# Mutating an antibody against a bacterial RidA family protein

The target, a bacterial RidA family protein: MITRHIQGKIHHRIVEHGDTIYIGGLVASDKSKDMKGQAEEIFGKLEDLLAQAGSSKDKLLSVTIYSAAFDQKDAFNAAWTEWLSPESFPVRAYIGGAELSKGTLVEITTIAAK

The starting antibody Fv, numbered sequentially along each chain: VH: DVQLQESGPSLVKPSQTLSLTCSVTGDSISSGYWSWIRKFPGNRLEYMGYVQDERNKFYNPSLKSRISITRDTSKNQYYLDLNSVTTEDTATYYCANHTGEYWGQGTLVTVSA VL: DIVLTQSPATLSVTPGNSVSLSCRASQSLDDYFHWYQQKSHESPRLLIKFATDRASGIPSRFSGSGSGTDFTLSINSVETEDFGMYFCQQRVSFDKTFGGGTKLEIK

Computed backbone of the complex, before any changes:
Amino acid sequence: MITRHIQGKIHHRIVEHGDTIYIGGLVASDKSKDMKGQAEEIFGKLEDLLAQAGSSKDKLLSVTIYSAAFDQKDAFNAAWTEWLSPESFPVRAYIGGAELSKGTLVEITTIAAK
Amino acid sequence: DVQLQESGPSLVKPSQTLSLTCSVTGDSISSGYWSWIRKFPGNRLEYMGYVQDERNKFYNPSLKSRISITRDTSKNQYYLDLNSVTTEDTATYYCANHTGEYWGQGTLVTVSA
Amino acid sequence: DIVLTQSPATLSVTPGNSVSLSCRASQSLDDYFHWYQQKSHESPRLLIKFATDRASGIPSRFSGSGSGTDFTLSINSVETEDFGMYFCQQRVSFDKTFGGGTKLEIK
Repeated sequence: MITRHIQGKIHHRIVEHGDTIYIGGLVASDKSKDMKGQAEEIFGKLEDLLAQAGSSKDKLLSVTIYSAAFDQKDAFNAAWTEWLSPESFPVRAYIGGAELSKGTLVEITTIAAK
Repeated sequence: DVQLQESGPSLVKPSQTLSLTCSVTGDSISSGYWSWIRKFPGNRLEYMGYVQDERNKFYNPSLKSRISITRDTSKNQYYLDLNSVTTEDTATYYCANHTGEYWGQGTLVTVSA
Repeated sequence: DIVLTQSPATLSVTPGNSVSLSCRASQSLDDYFHWYQQKSHESPRLLIKFATDRASGIPSRFSGSGSGTDFTLSINSVETEDFGMYFCQQRVSFDKTFGGGTKLEIK
């Protein structure tokens, strides 16, 4: 059973299959913020989408992080560990050197449980 | 061509359940998402929710547990049930497909003693 | 909660003139944003989807622009059948909130 939410032009922001939730790439809207600020905005968007789909940040399964620069990983990790409790950490990959749209420092894709 | 048509009572007493039917022709409701929207006096629109199937529904939190949206694919119909109505639920009720491309004509429901 | 503020509330125009209607969002919608027309005694009609894309059958005098928080509906050379209500809608959240509407009326 596949369920799709928040239809965009060429994708949906949320796709569910059974009890698994897939959330498309999220970026911050305010491109003037530093890595911490952009990460915090993304986490807020993610929490809102998870809640609407009947989930929460403690049900994250997998997060893939695409970053414009690997040397900003410590700043991202600081925001990350302020945001999540260790017992709720998902599997994760941080990938630097990604060519992202102008001003975008980080983009994440997410899989969560219901 | 896709057509939607609301049907149900035009008058409901306070504390009762408002029950409406949307009949769909020209497409099957077994696929896609099917919505209810209402328009209050004073031209304010409220998105009430949608149904895809029993496991995939959305209800506007402003309606809390009062709302239920269901479907019957054998009749190609979907339904709105709004419990414990008050005069503040007086509105024109519309059914619409998920994309907003097709709307019913609307049915005015008055909640009055 | 996402708030959509439409302005002006009422716009009076002589047929043949052009107008612009504004919708401002309390947070970024990206392009998850639609415009609807509702004439007297009719149901809403989808005009513009995803901020800029005309819906099927909509005349080219209607155009949408903007992204993020500020959106504009433009009507070039208003025709008599264009008078009525215009609503914006956010579609970035499940609750799909509408704006309060702009009434377009004959001057």

All structures and binding effects here are computed, not measured, and may be mistaken.

## Design 1: light-chain D30→L + S93→T

What follows from putting leucine in CDR-L1 and threonine in CDR-L3?

Result: The predicted effect is strongly negative. The antibody finds no reliable placement, so its new contacts are unknown. Leucine cannot keep D30's salt bridge to target R13, a likelier cause than the change at S93, which only grazes target Q52.

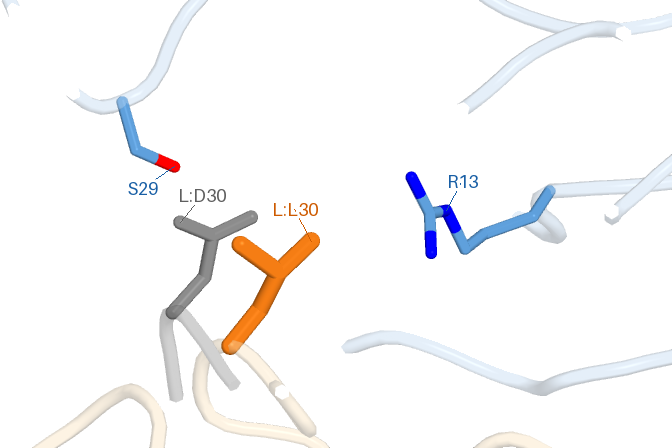
Light-chain D30→L near target R13 and S29, with the old side chain gray, the new one orange and target residues blue. Each close-up shows one of several predicted models, with close polar atoms joined by dashes; some don't hold up in repeat predictions, and the text doesn't count them.

## Design 2: light-chain D30→Y + V92→Y

How do tyrosines fare at these CDR-L1 and CDR-L3 positions?

Result: This is expected to be a much weaker binder than the start. No dependable binding arrangement emerges. The D30 charge facing target R13 is gone, and a large ring may crowd the spot where V92 brushes target I6 and R13.

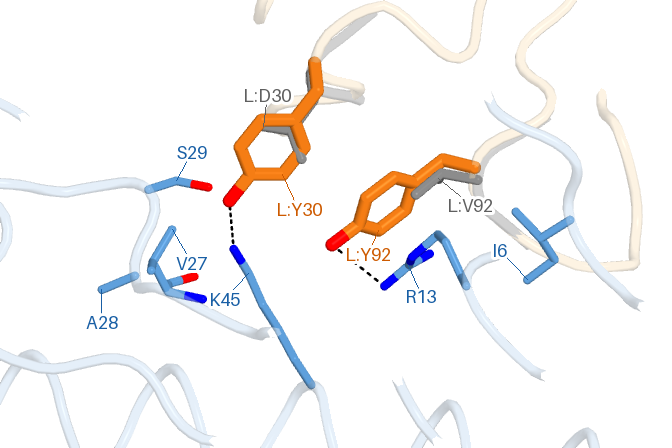
Light-chain D30→Y + V92→Y with target I6, R13, S29 and K45.

## Design 3: heavy-chain Y33→K + light-chain S93→K

What does adding lysine to both CDR-H1 and CDR-L3 do?

Result: The predicted effect is positive, and this becomes the current lead. Heavy-chain K33 gives up tyrosine's packing against target T3, keeps the hydrogen bond to the target R4 backbone and adds one to H5. Light-chain K93 reaches farther than serine, lying against helical target residues D48 and Q52 and forming a salt bridge with D48. Either lysine could account for the gain.

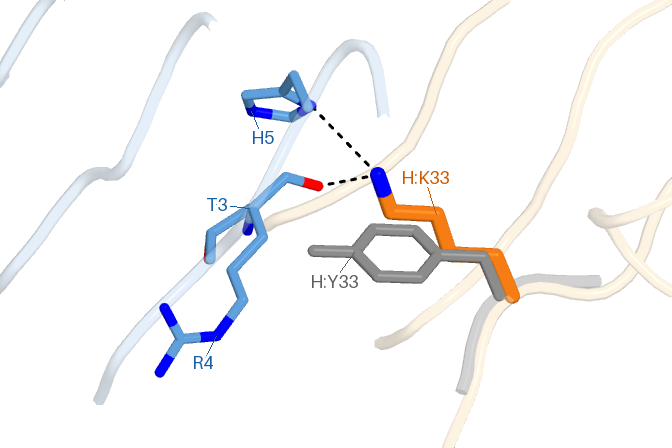
Heavy-chain Y33→K beside target T3, R4 and H5.

## Design 4: heavy-chain T99→E + light-chain D31→E

With glutamates in CDR-H3 and CDR-L1, how does the current lead change?

Result: A stronger binder is expected, and both mutations carry forward. Light-chain E31 trades aspartate's salt bridge with target K9 for packing against G8 and K9 and a hydrogen bond to the K9 backbone. Light-chain Y32 and T52 gain hydrogen bonds to target H11 and K9, respectively. Heavy-chain 99 only skims target Q7 before and after, so a better fit around the target loop seems the likelier explanation.

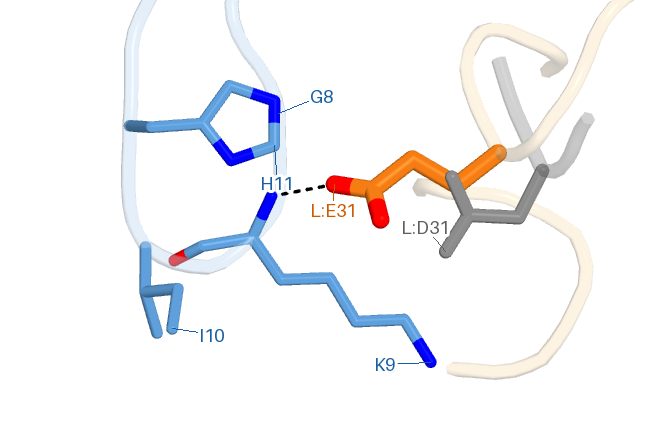
Light-chain D31→E alongside target G8, K9, I10 and H11.

## Design 5: heavy-chain Y50→N + light-chain V92→E

What happens when CDR-H2 loses a ring and CDR-L3 gains an acid?

Result: The pair has a positive predicted effect and becomes the current lead. Light-chain V92 has only glancing contacts, whereas E92 joins D30 in forming a salt bridge with target R13. Heavy-chain Y50 by now hardly reaches target H5, and N50 makes no lasting contact. Heavy-chain Q52 also gains a hydrogen bond to the target I2 backbone. The added charge pairing plausibly helps, though it is not tested alone.

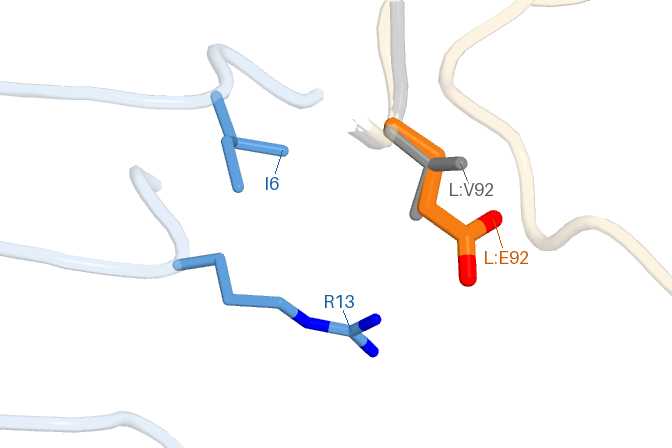
Light-chain V92→E near target I6 and R13.

## Design 6: heavy-chain Q52→L + N56→Y

How does CDR-H2 respond to leucine and tyrosine in place of its amides?

Result: Expect a weaker binder than the current lead. L52 still rests on target T3 but cannot hydrogen-bond to the I2 backbone. Y56 exchanges a hydrogen bond to target T3 for packing against M1 and T3. Light-chain Y32 also loses its hydrogen bond to target R13. This target strand appears to favor polar partners over added bulk.

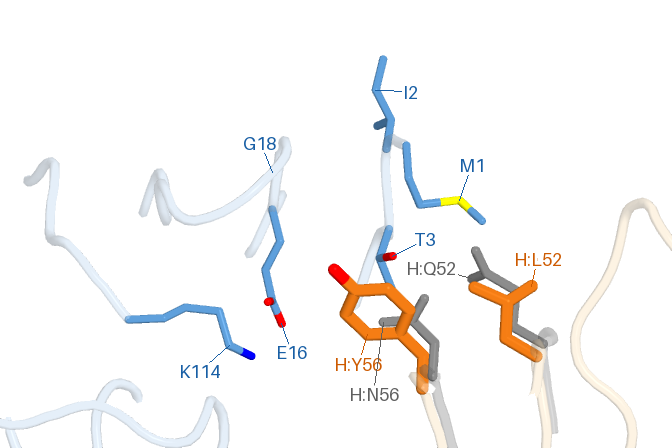
Heavy-chain Q52→L + N56→Y beside target M1, I2 and T3.

## Design 7: heavy-chain N56→Y + light-chain F94→N

What if CDR-H2 gains a ring while CDR-L3 gives one up?

Result: The predicted effect is sharply negative. Light-chain F94 nestles among target H5, I6, I14 and Q52, while N94 offers just a hydrogen bond to Q52. Heavy-chain Y56 again swaps hydrogen bonding for packing, and the bonds from heavy-chain Q52 to target I2 and light-chain Y32 to target R13 disappear. The steeper fall than in design 6 suggests that uncovering this largely hydrophobic patch is costly.

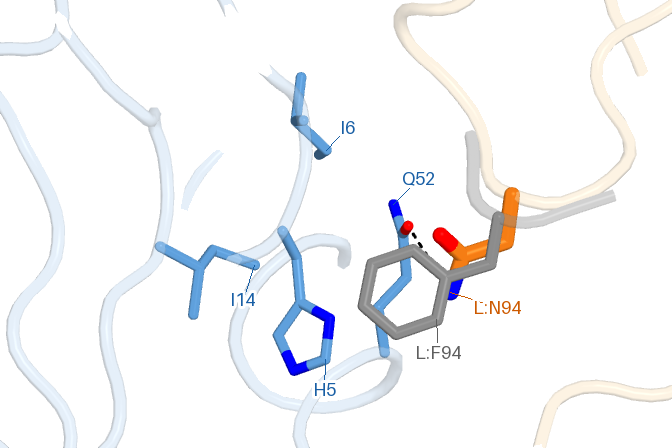
Light-chain F94→N with target H5, I6, I14 and Q52.

## Design 8: light-chain Y32→N + F94→W

How does shrinking a CDR-L1 aromatic while enlarging one in CDR-L3 play out?

Result: This design is expected to bind far more weakly. Y32 covers target I6, Q7, G8 and R13 and hydrogen-bonds to H11 and R13, but N32 retains only the I6 contact. W94 preserves most of phenylalanine's contacts, losing target I14 and gaining A53. The missing tyrosine probably matters more.

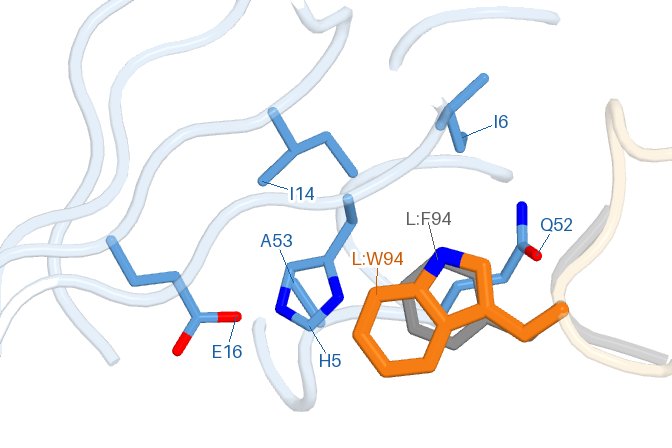
Light-chain F94→W among target H5, I6, I14, Q52 and A53.

## Design 9: light-chain D30→L + E31→Q

What comes of neutralizing these neighboring CDR-L1 acids?

Result: The predicted effect is negative. L30 merely brushes target R13, without a salt bridge, and light-chain Y32 loses its hydrogen bond to that arginine. Q31 gives up the packing and backbone bond at target G8 and K9, just grazing H11. Glutamine is close to glutamate in size, which hints that charge matters near these basic residues.

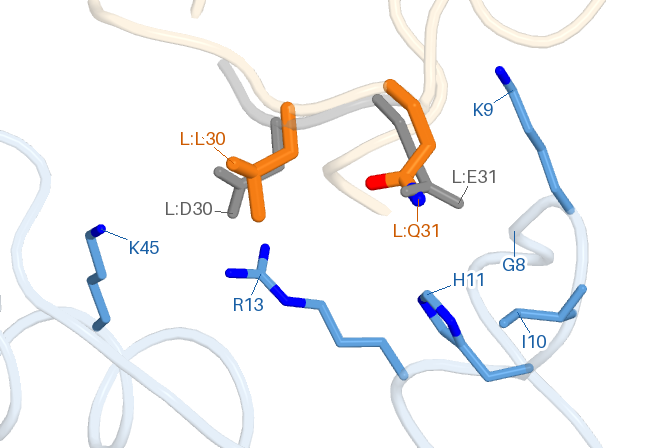
Light-chain D30→L + E31→Q near target G8, K9, H11 and R13.

## Design 10: heavy-chain Q52→Y + light-chain F94→V

Where does tyrosine in CDR-H2 with valine in CDR-L3 leave the antibody?

Result: A much weaker binder is expected. Its position on the target is too uncertain to assign contacts. Valine is hydrophobic but probably too short to span target H5, I6, I14 and Q52 as F94 does. The heavy-chain change beside target I2 and T3 may also contribute.

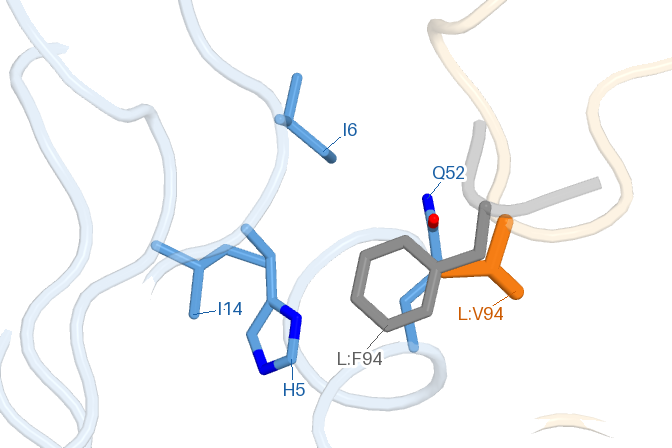
Light-chain F94→V with target H5, I6, I14 and Q52.

## Design 11: light-chain K93→R + F94→I

What is the effect of keeping charge and hydrophobicity in CDR-L3 but changing shape?

Result: The predicted effect is heavily negative. No trustworthy complex is modelled. Arginine could in principle pair with target D48 as K93 does, so suspicion falls on branched isoleucine replacing the flat F94 ring.

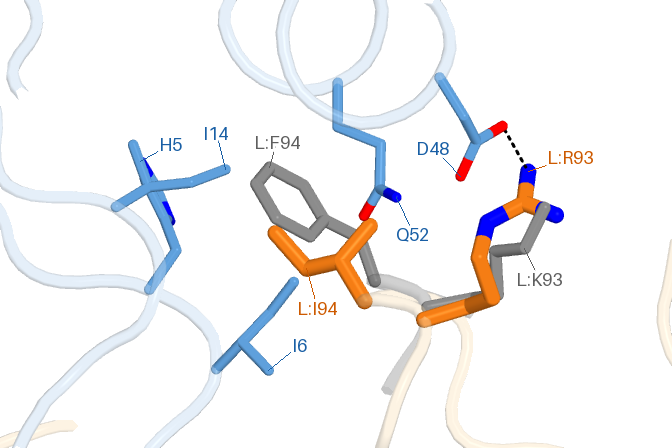
Light-chain K93→R + F94→I with target H5, I6, I14, D48 and Q52.

## Design 12: heavy-chain Q52→Y + light-chain K93→V

How does the CDR-H2 tyrosine fare when paired with valine at light-chain 93?

Result: This is expected to be a weaker binder. Light-chain V93 still touches target Q52 but forfeits the D48 salt bridge. Heavy-chain Y52 keeps a hydrogen bond to the target I2 backbone and lies against M1 and T3, yet heavy-chain N56 loses its bond to T3. Light-chain Y32's bond to target R13 and D53's packing on target K9 also go. The milder loss here points to F94→V as a major problem in design 10.

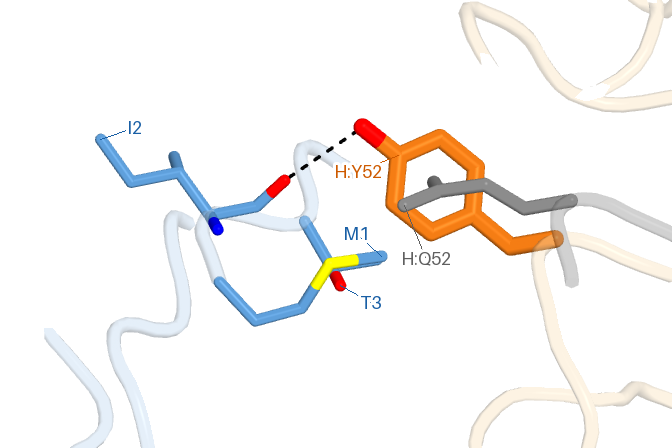
Heavy-chain Q52→Y beside target M1, I2 and T3.

## Design 13: heavy-chain Q52→N + light-chain R91→Y

What do a shorter CDR-H2 amide and a new CDR-L3 ring bring?

Result: On balance, the predicted effect is negative. Heavy-chain N52 loses the target I2 bond and scarcely reaches T3. Light-chain Y91 settles against target I6, which arginine only grazes, and hydrogen-bonds to the Q7 backbone. Light-chain E92 and F94 add contacts too, but Y32 loses its bond to target R13 and F50 its packing on target Q7. These gains apparently do not offset the losses.

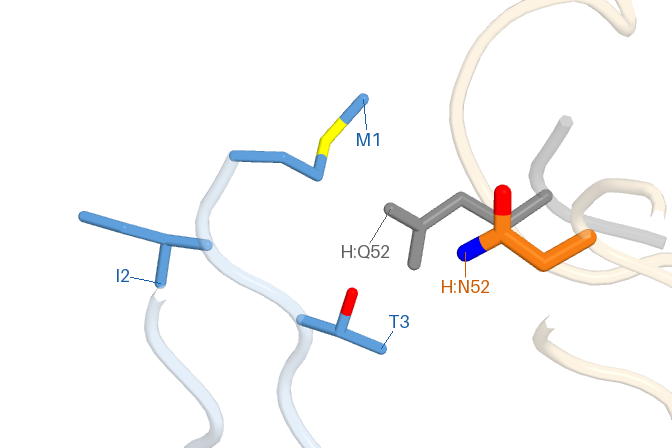
Heavy-chain Q52→N near target M1, I2 and T3.

## Design 14: light-chain E31→Q + F94→G

What happens with glutamine in CDR-L1 and glycine in CDR-L3?

Result: Expect a far weaker binder. The modelled antibody has no convincing placement. Glycine leaves no side chain to cover the patch around target I6 and I14, and may loosen CDR-L3. E31→Q could add to the harm, since it accompanies lost target G8 and K9 contacts in design 9.

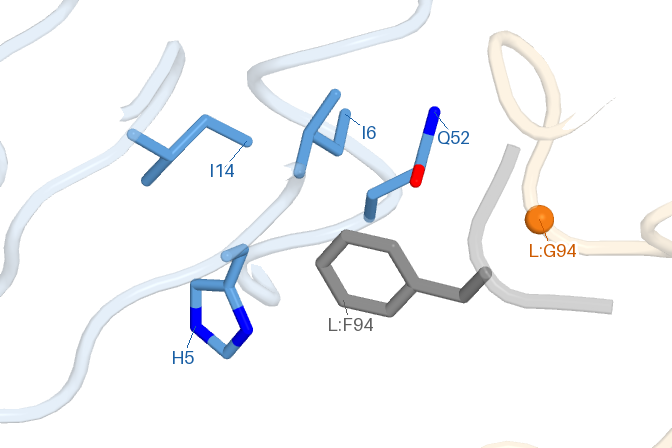
Light-chain F94→G with target H5, I6, I14 and Q52.

## Design 15: heavy-chain D53→F + light-chain S28→T

How do larger side chains at these CDR-H2 and CDR-L1 positions perform?

Result: The predicted effect is strongly negative. Heavy-chain F53 presses against target M1, which aspartate hardly touches, while light-chain T28 loses serine's hydrogen bond to target S29. Heavy-chain Q52 loses its bond to target I2, and light-chain E31 its G8 packing and K9 backbone bond on the target. Such scattered losses suggest a shifted fit, with neither mutation singled out.

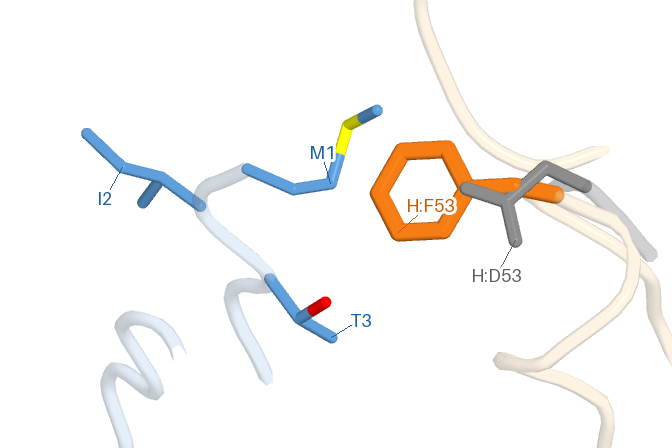
Heavy-chain D53→F beside target M1, I2 and T3.

## Design 16: heavy-chain Q52→M + light-chain F50→L

What results from aliphatic side chains in CDR-H2 and CDR-L2?

Result: The design is expected to be a weaker binder. Heavy-chain M52 contacts target M1 and T3 but drops the I2 backbone bond. Light-chain L50 covers target G8 and K9 without reaching Q7 as phenylalanine does. Light-chain Y32's bond to target R13 and D53's packing on target K9 vanish too. Hydrophobic contact alone seems a poor substitute.

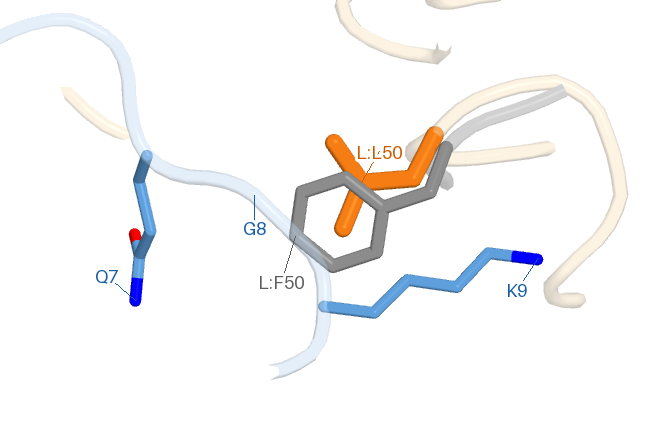
Light-chain F50→L against target Q7, G8 and K9.

## Design 17: heavy-chain D53→P + light-chain Y32→I

How does proline in CDR-H2 combine with isoleucine in CDR-L1?

Result: A large negative effect is predicted. Light-chain I32 only skims the surface that tyrosine covers, and has no hydroxyl for target H11 and R13. Heavy-chain P53, like aspartate, hardly touches target M1, though neighboring E54 now does. Heavy-chain Q52 and light-chain E31 lose their bonds to the target backbone. As in design 8, losing Y32 is a plausible cause, but proline may also reshape CDR-H2.

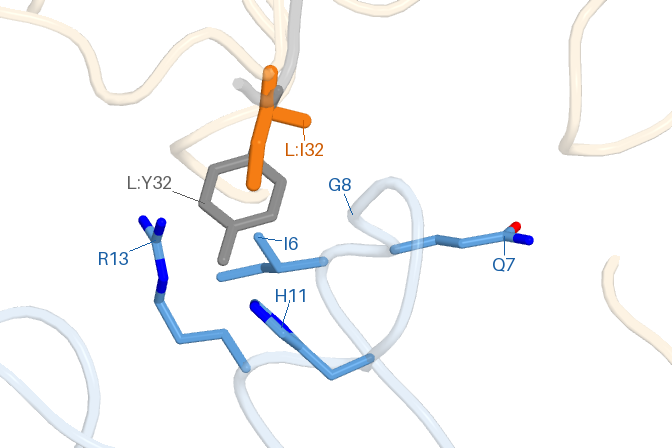
Light-chain Y32→I with target I6, Q7, G8, H11 and R13.

## The resulting antibody

Design 5 is the best overall and is expected to be a much stronger binder than the start, with a confidently modelled interface. It carries heavy-chain Y33→K + Y50→N + T99→E and light-chain D31→E + V92→E + S93→K.

Its sequence: VH: DVQLQESGPSLVKPSQTLSLTCSVTGDSISSGKWSWIRKFPGNRLEYMGNVQDERNKFYNPSLKSRISITRDTSKNQYYLDLNSVTTEDTATYYCANHEGEYWGQGTLVTVSA VL: DIVLTQSPATLSVTPGNSVSLSCRASQSLDEYFHWYQQKSHESPRLLIKFATDRASGIPSRFSGSGSGTDFTLSINSVETEDFGMYFCQQREKFDKTFGGGTKLEIK

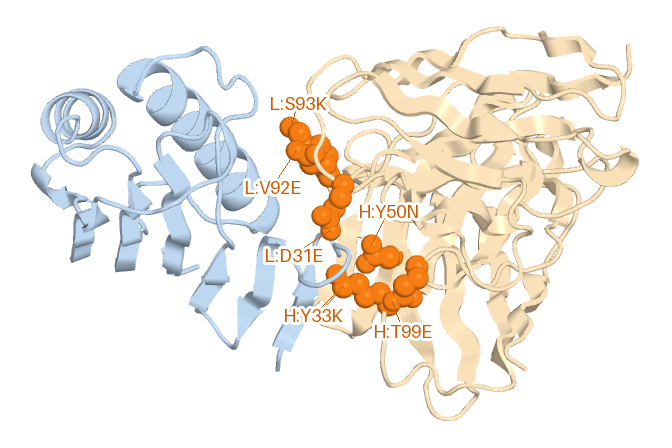
The whole final complex, with the target pale blue, the binder pale orange and side chains that differ from the start as orange spheres.

## What this target wants

The predictions favor an interface carried largely by the light chain, though paired mutations make each position's role an inference. Light-chain F94 supplies a flat ring for target H5, I6, I14 and Q52. Light-chain Y32 and F50 cover the target loop around Q7 and G8, with the tyrosine also bonding to H11 and R13.

Around these rings, they favor complementary charges: light-chain D30 and E92 for target R13, E31 and D53 near target K9, and K93 for target D48. Hydrogen bonding suits the rest, with light-chain S28 meeting target S29, and heavy-chain K33, Q52 and N56 lining the target strand from I2 to H5.

The predictions argue against replacing light-chain F94 or Y32, neutralizing the CDR-L1 acids, or trading CDR-H2's polar side chains for bulk against target M1.